An isoleucine juts from a helix of the target, the ClpX-type ZB domain-containing protein from Archaeoglobus. Around it lies a strip of other hydrophobic side chains, bordered by polar and charged ones, and against this strip sits an 89-residue minibinder. All the structures and binding effects that follow are a computer model's presumably reasonable guesses, and none has been measured.

The target sequence: MVKISEIDAKSMWDNTKQDLPAHQRILSEIVFSNAGSHKVCWICGNEKDIFLISSVMDNGKQMQAILCENCLMIQENTGLRVVESEKIE

The starting binder: SLSEAQFEVAVKPLMYQVGLILFPRVEREVPGASEEELYRIMRRILMKLRRRVMSPEMAKKLKKMTAKERLAAGEEIGEEVADEVLAEL

Folding the sequences together gives this model.
């Protein structure tokens, strides 16, 4: 299990945005109103059973996000390449 | 069948996935659009998609579907909405 601070989560989102292709950054900014939160799933806002997710983009760079188990499962089923996941306290 | 609360959280991954499908079409049909213009167009499309998907009649149907079936339906609605938004430009 891992603790994620508010500052760290915001930094994760800022760094992720810089590494996303423009189409993914644009769509993420429209859809993920919770992105950068340290307390909730970035996709759906669920507070329970959330995980720090590290994944690999097509360009080989890693990016990090916070997802609940359900959204993680959905993203993996649609091709997200997860390298590491760890439950957040 | 999804509850109302479950459906509300499932709509965001759906919007993101439909956005990924539609983005190349929007780029082709609005050549030379800046990143800012693409953001505005995609936001109009995805918010309109959300309203269609969240309408009472449509929501009833979608709650009974699997995630894969919802994506297929969302793609169809998304193409219609994209037609409407692009015609307004």
């Amino acid at each position: 299990m891992v603790k994620i601070s508010e500052i760290d989560a915001k930094s994760m989102w800022d760094n992720t945005k810089q590494d996303l292709p423009a189409h993914q950054r644009i769509l993420s900014e429209i859809v993920f109103s919770n992105a950068g939160s340290h307390k909730v799933c970035w996709i759906c806002g669920n507070e329970k059973d959330i995980f720090l997710i590290s994944s690999v983009m097509d360009n080989g760079k890693q990016m990090q996000a916070i997802l609940c188990e359900n959204c993680l499962m959905i993203q993996e089923n649609t091709g997200l390449r997860v390298v590491e996941s760890e439950k957040i306290e | 069948s999804l509850s109302e609360a479950q459906f509300e959280v499932a709509v965001k991954p759906l919007m993101y996935q439909v956005g990924l499908i539609l983005f190349p079409r929007v780029e082709r049909e609005v050549p030379g659009a800046s990143e800012e213009e693409l953001y505005r167009i995609m936001r109009r499309i995805l918010m309109k998609l959300r309203r269609r998907v969240m309408s009472p009649e449509m929501a009833k149907k979608l709650k009974k579907m699997t995630a894969k079936e919802r994506l297929a339906a969302g793609e169809e609605i998304g193409e219609e909405v994209a037609d409407e938004v692009l015609a307004e430009l």

At the outset, the binder's first helix lays Y16, L20 and F23 against the target's L27, while K12 and M15 reach the target's V31. From the binder's second helix, Y39, R43 and L46 gather around the target's I30, and E35 forms a salt bridge with the target's R25. Each round makes an edit to the reference, meaning the best design so far, and is judged against it.

Round 1 changes F to K at position 23, where the binder's ring rests against the target's H23, I26 and L27. This edit would impair recognition of the target: true?

Prediction: True, and severely. The model can no longer place the binder with confidence. A likely reason is that lysine removes a broad nonpolar face and brings a charge to a largely greasy patch.

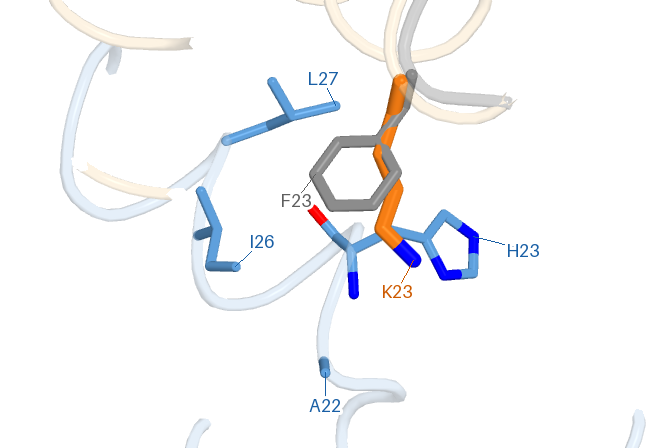
F to K at position 23 near the target's H23, I26 and L27, with the old side chain gray, the new one orange and target residues blue. These views use one predicted model apiece and draw its polar contacts as dashes; the text follows the consensus of the predictions, so the two can differ.

Round 2 changes R to P at position 43, in the binder's second helix, where arginine lies against the target's I30. In which direction does affinity shift?

Prediction: Downward, steeply, with no dependable docking left. Proline lacks arginine's reach, and having no backbone amide hydrogen, it probably disturbs the helix too.

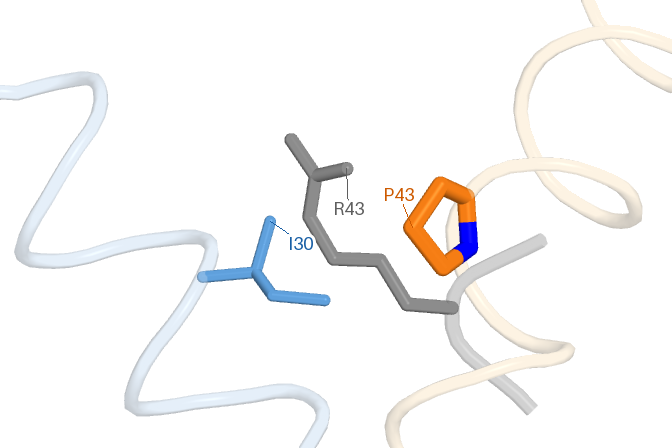
R to P at position 43, beside the target's I30.

Round 3 changes M to I at position 15, a first-helix residue in contact with the target's V31. Briefly, what happens to binding?

Prediction: No real effect. Isoleucine only grazes the target's V31, which suggests that the methionine contact contributes little. The edit is not kept.

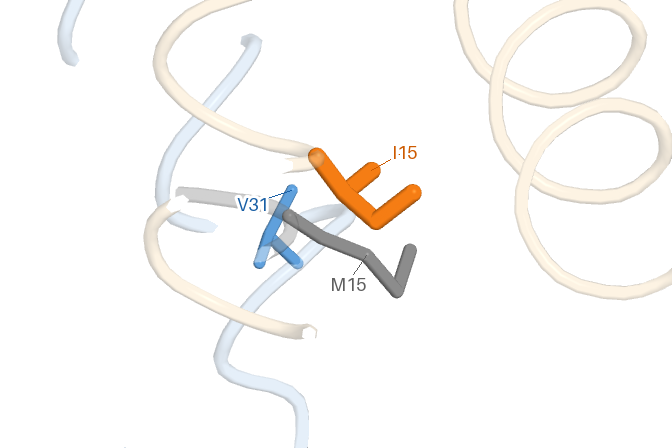
M to I at position 15, beside the target's V31.

Round 4 changes V to W at position 9, where the binder's first helix just brushes the target's C44. Is it true that this would impair recognition?

Prediction: Not true; recognition stays about steady. The large ring reaches the target's I74, but this extra contact at the margin brings no evident gain, and valine stays.

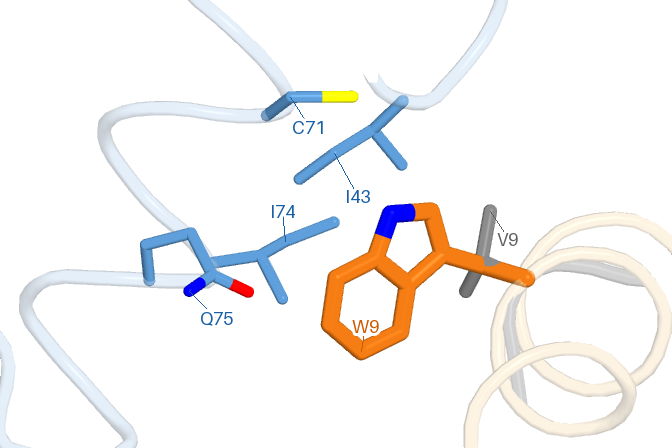
V to W at position 9, with the target's I43, C71, I74 and Q75.

Round 5 changes L to H at position 46, where the binder's leucine meets the target's I30. Which way does affinity move?

Prediction: Neither way; it is likely about unchanged. Histidine touches the target's I30 and V31, while the binder's M15 loses its hold on that valine. The gain and loss may cancel. Leucine remains.

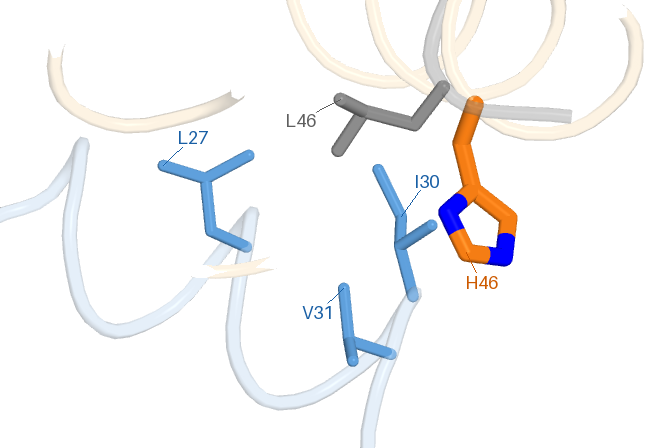
L to H at position 46, with the target's L27, I30 and V31.

Round 6 changes G to N at position 19, a point on the first helix that skims the target's L27. What does that do to binding?

Prediction: It impairs it, and the binder's placement becomes uncertain. Glycine has no side chain and may let the helix come close to the target, whereas asparagine needs room.

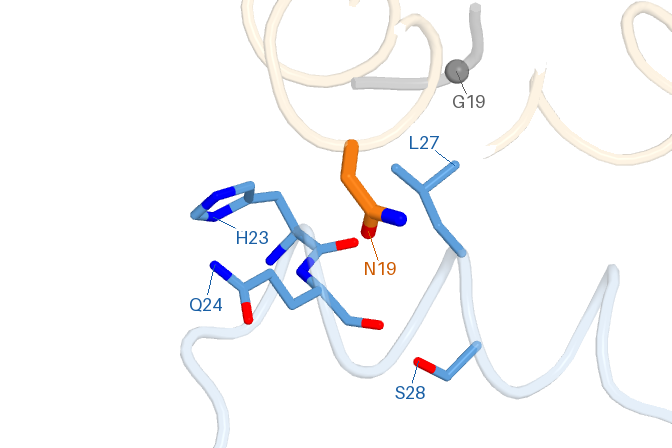
G to N at position 19, facing the target's H23, Q24, L27 and S28.

Round 7 changes M to P at position 47, where the second helix makes only glancing contact with the target's I30. Recognition would suffer: true or not?

Prediction: True, and badly; no reliable arrangement of the complex emerges. With so little direct contact to lose, the probable cause is proline distorting the helix that carries the binder's R43 and L46.

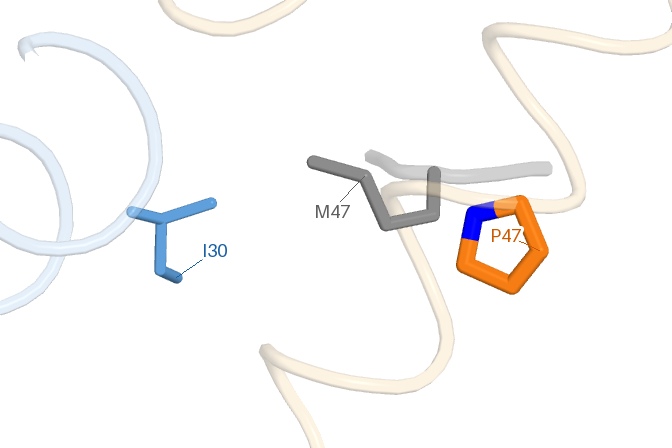
M to P at position 47, near the target's I30.

Round 8 changes P to D at position 13, a first-helix residue with no lasting contact with the target. Where does affinity go?

Prediction: Upward, by a large margin. Aspartate makes no lasting contact either, but the binder settles differently. Its L38 and M42 now lean on the target's I26, and its R43 hydrogen-bonds to the target's S33, while its K12, M15 and Y16 leave the target's V31. Removing a proline may relax the first helix and let both helices seat better, so the benefit may owe little to aspartate itself. This design becomes the reference.

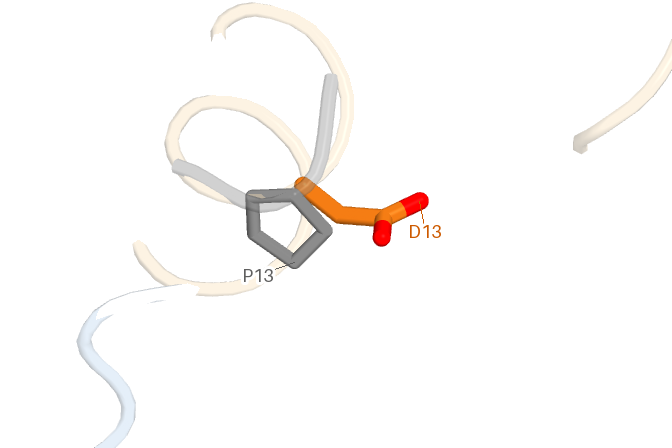
P to D at position 13, with no target residue close enough to draw.

Round 9 changes F to Y at position 23, whose ring now lies against the target's H23 and I26. In brief, how does binding respond?

Prediction: It weakens. Tyrosine keeps the same partners, and the binder's K12 and M15 return to the target's V31, with K12 also bonding to the backbone of the target's I43. However, the binder's Y16 loses the target's I43, its L38 loses I26, and its R43 loses the bond to S33. As with lysine, added polarity seems unwelcome here, and phenylalanine stays.

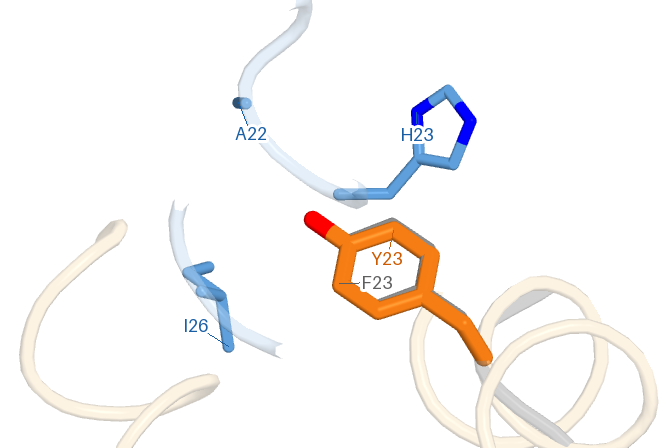
F to Y at position 23, with the target's A22, H23 and I26.

Round 10 changes R to H at position 43, where arginine covers the target's I30 and hydrogen-bonds to its S33. Would it be true to say that recognition is impaired?

Prediction: True, and greatly so; the model cannot settle on a bound position. Histidine is shorter, stiffer and mostly uncharged. Like proline, it probably cannot lie along the isoleucine and reach the serine as well.

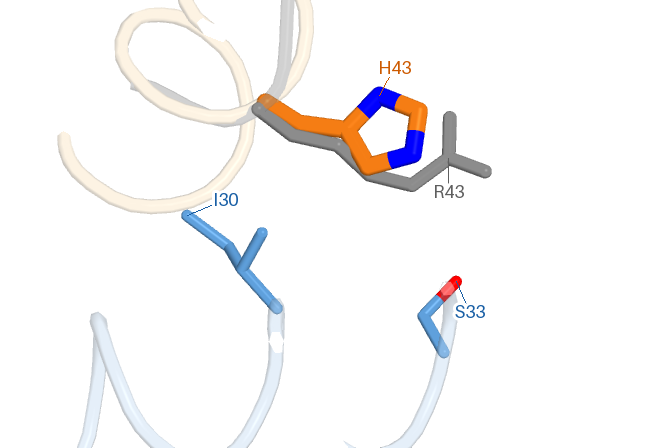
R to H at position 43, with the target's I30 and S33.

Round 11 changes Y to M at position 39, where the binder's ring spans the target's I26, E29 and I30. In which direction is affinity pushed?

Prediction: Downward. Methionine reaches the same target residues, but the binder's neighbouring L38 loses the target's I26. A slim, flexible chain presumably fills this space less well than a flat ring. Tyrosine is retained.

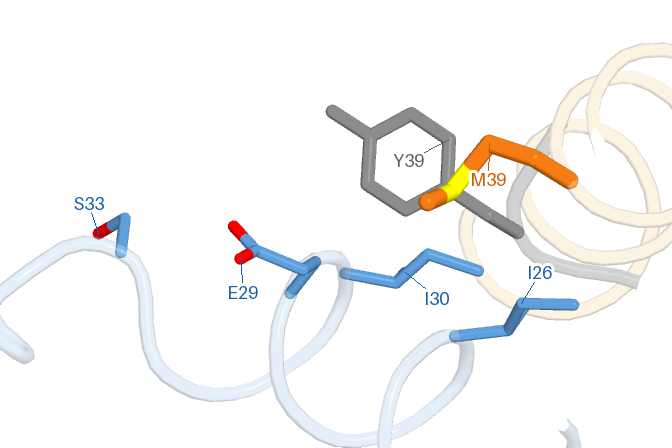
Y to M at position 39, against the target's I26, E29, I30 and S33.

Round 12 changes Y to T at position 39, again replacing the ring that lies over the target's I26, E29 and I30. And binding?

Prediction: Heavily impaired. Threonine touches the target's I26 and I30 but not E29, and the binder's R43 loses its bond to the target's S33. A short, branched side chain likely leaves more of the space empty than methionine does.

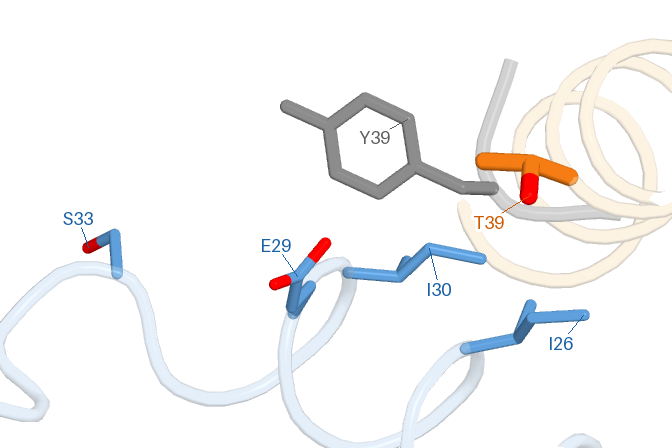
Y to T at position 39, against the target's I26, E29, I30 and S33.

Round 13 changes Y to P at position 39, the same contact with the target's I26, E29 and I30. This would harm recognition: true?

Prediction: True, to a large degree. Proline touches only the target's I26. The binder's E35 and L38 both come away from that isoleucine, and the salt bridge to the target's R25 breaks. Lost bulk is probably compounded by a disturbed helix.

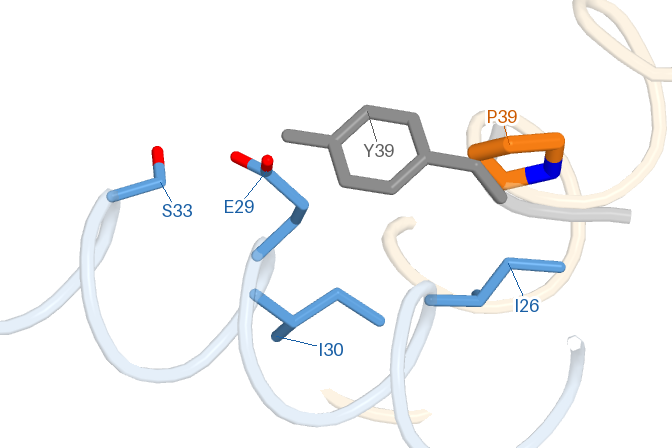
Y to P at position 39, against the target's I26, E29, I30 and S33.

Round 14 changes V to L at position 9, which in the current reference rests on the target's N46. Does affinity rise, fall or hold?

Prediction: It likely falls. Leucine meets the target's C71 instead, and the binder's K12 and Y16 regain the target's V31. Meanwhile the binder's Y16, L38 and R43 lose their links to the target's I43, I26 and S33 respectively, much as in round 9. Size alone is a poor explanation, since tryptophan was tolerated, though in the earlier pose. Valine stays.

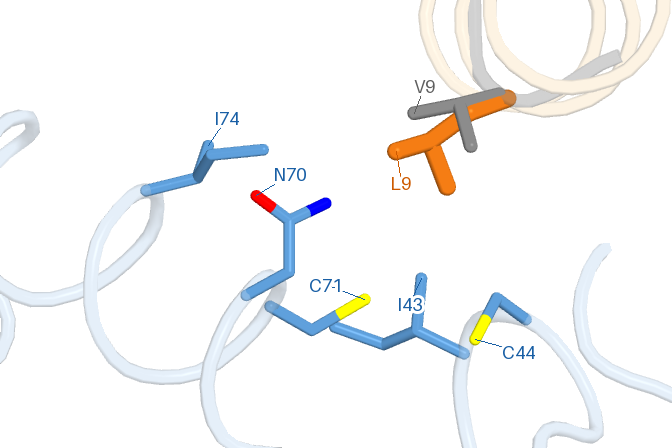
V to L at position 9, with the target's I43, C44, N70, C71 and I74.

Round 15 changes M to K at position 42, where the binder's methionine presses on the target's I26. In short, what becomes of binding?

Prediction: It is severely impaired, and no trustworthy complex forms in the model. Lysine is about as long as methionine, so the likely trouble is its charge, which is costly to bury among hydrophobic residues.

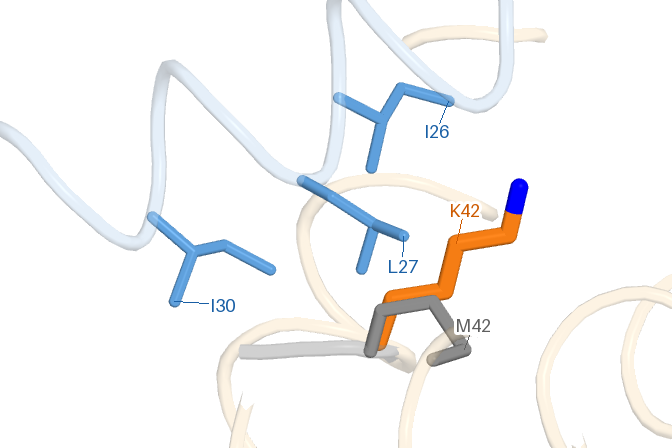
M to K at position 42, facing the target's I26, L27 and I30.

Round 16 changes R to N at position 50, a second-helix residue without persistent contact with the target. Is it true that recognition would be impaired?

Prediction: True. Asparagine also stays clear of the target, yet the binder shifts. Its V9 gains the target's I74 and its K12 gains V31, while its Y16, L38 and Y39 lose the target's I43, I26 and E29 respectively. The contacts do not explain what starts the shift, though asparagine's poorer fit in helices could contribute. Arginine stays.

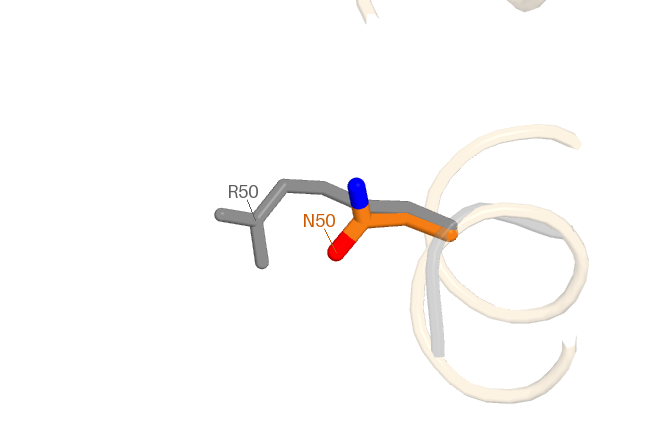
R to N at position 50, with no target residue within drawing range.

Round 17 changes R to K at position 43, the residue that lies on the target's I30 and bonds to its S33. Which direction does affinity take?

Prediction: Upward; affinity likely rises. Lysine preserves both interactions. Unlike histidine or proline, it shares arginine's long, flexible stem and positive tip, which seem to suit a greasy surface with a polar rim. The contacts do not show why it outdoes arginine. This design becomes the reference.

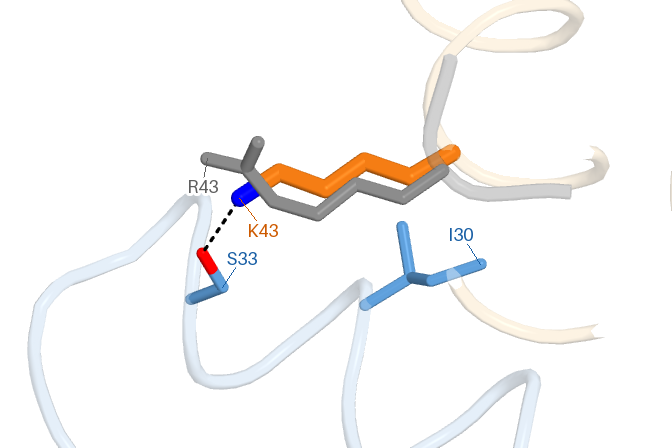
R to K at position 43, with the target's I30 and S33.

Round 18 changes M to I at position 42, where methionine still bears on the target's I26. Briefly, what is the effect on binding?

Prediction: Essentially none. Isoleucine contacts the target's I30 instead. Taken with the lysine result, this suggests that being nonpolar matters more here than exact shape. Methionine is kept.

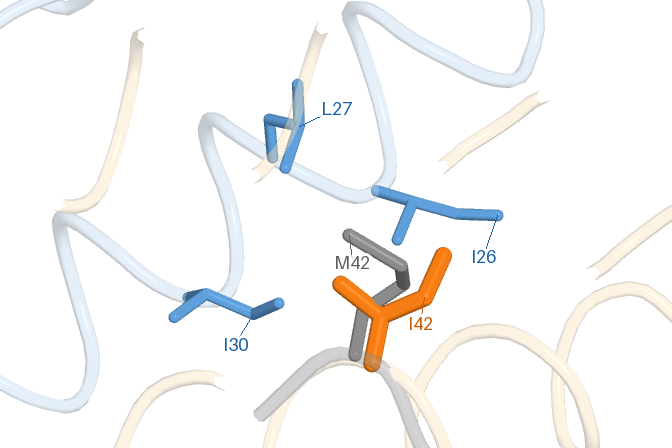
M to I at position 42, facing the target's I26, L27 and I30.

Round 19 changes G to V at position 19, where the binder's glycine lightly touches the target's L27. This edit would impair recognition: true?

Prediction: True, and markedly. Valine makes fuller contact with the target's L27, but the binder's L20 loses that leucine, its M42 loses the target's I26, and its M47 loses the target's N34. Valine probably wedges the partners apart. Since polar asparagine also fares poorly, bulk looks like the shared problem.

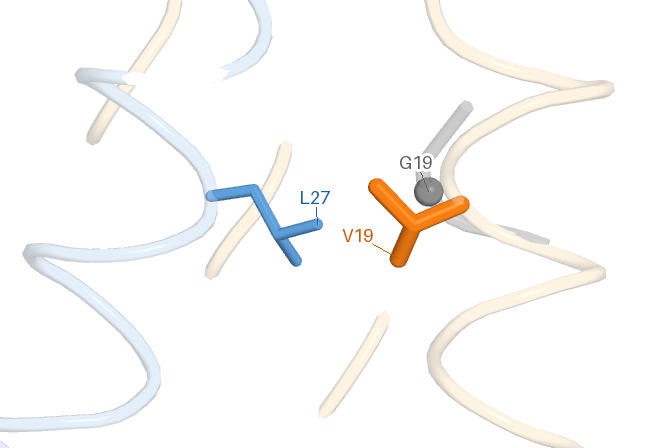
G to V at position 19, beside the target's L27.

The best design is the reference from round 17, which carries P to D at position 13 and R to K at position 43. It is predicted to bind far better than the starting binder, and its interface is modelled with confidence.

Its sequence: SLSEAQFEVAVKDLMYQVGLILFPRVEREVPGASEEELYRIMKRILMKLRRRVMSPEMAKKLKKMTAKERLAAGEEIGEEVADEVLAEL

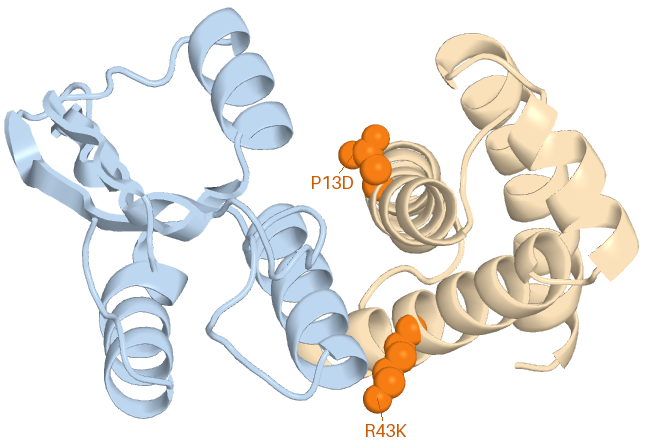
The whole final complex, with the target pale blue, the binder pale orange and the side chains that differ from the start as orange spheres.

What, then, does this target want? The predictions favor close, mostly nonpolar cover for its I26, L27 and I30. On the binder, that means phenylalanine at 23, a large ring such as tyrosine at 39, and a hydrophobic residue such as methionine or isoleucine at 42. They favor a long, flexible, positive side chain at 43, with lysine the best of those tried, lying over the target's I30 and bonding to its S33. Glycine at 19 appears to leave the room needed for a close approach.

Other binder residues complete the modelled interface. Y16 bonds to the target's Q24 and, with L20, covers its L27; L38 rests on the target's I26; and E35 pairs with the target's R25. These are never edited, so their preferences are untested. The binder's L46 and M47 meet the target's I30 and N34 respectively, and position 46 tolerates histidine in the starting design.

The predictions argue against proline within the contacting helices, lysine at 23 or 42, an added hydroxyl at 23, a smaller residue at 39, histidine at 43 and bulk at 19. They give no reward for new contacts near the target's V31 when the hold on its I26 loosens, and they suggest care even with binder positions such as 13 and 50, which can move the whole pose without steadily touching the target.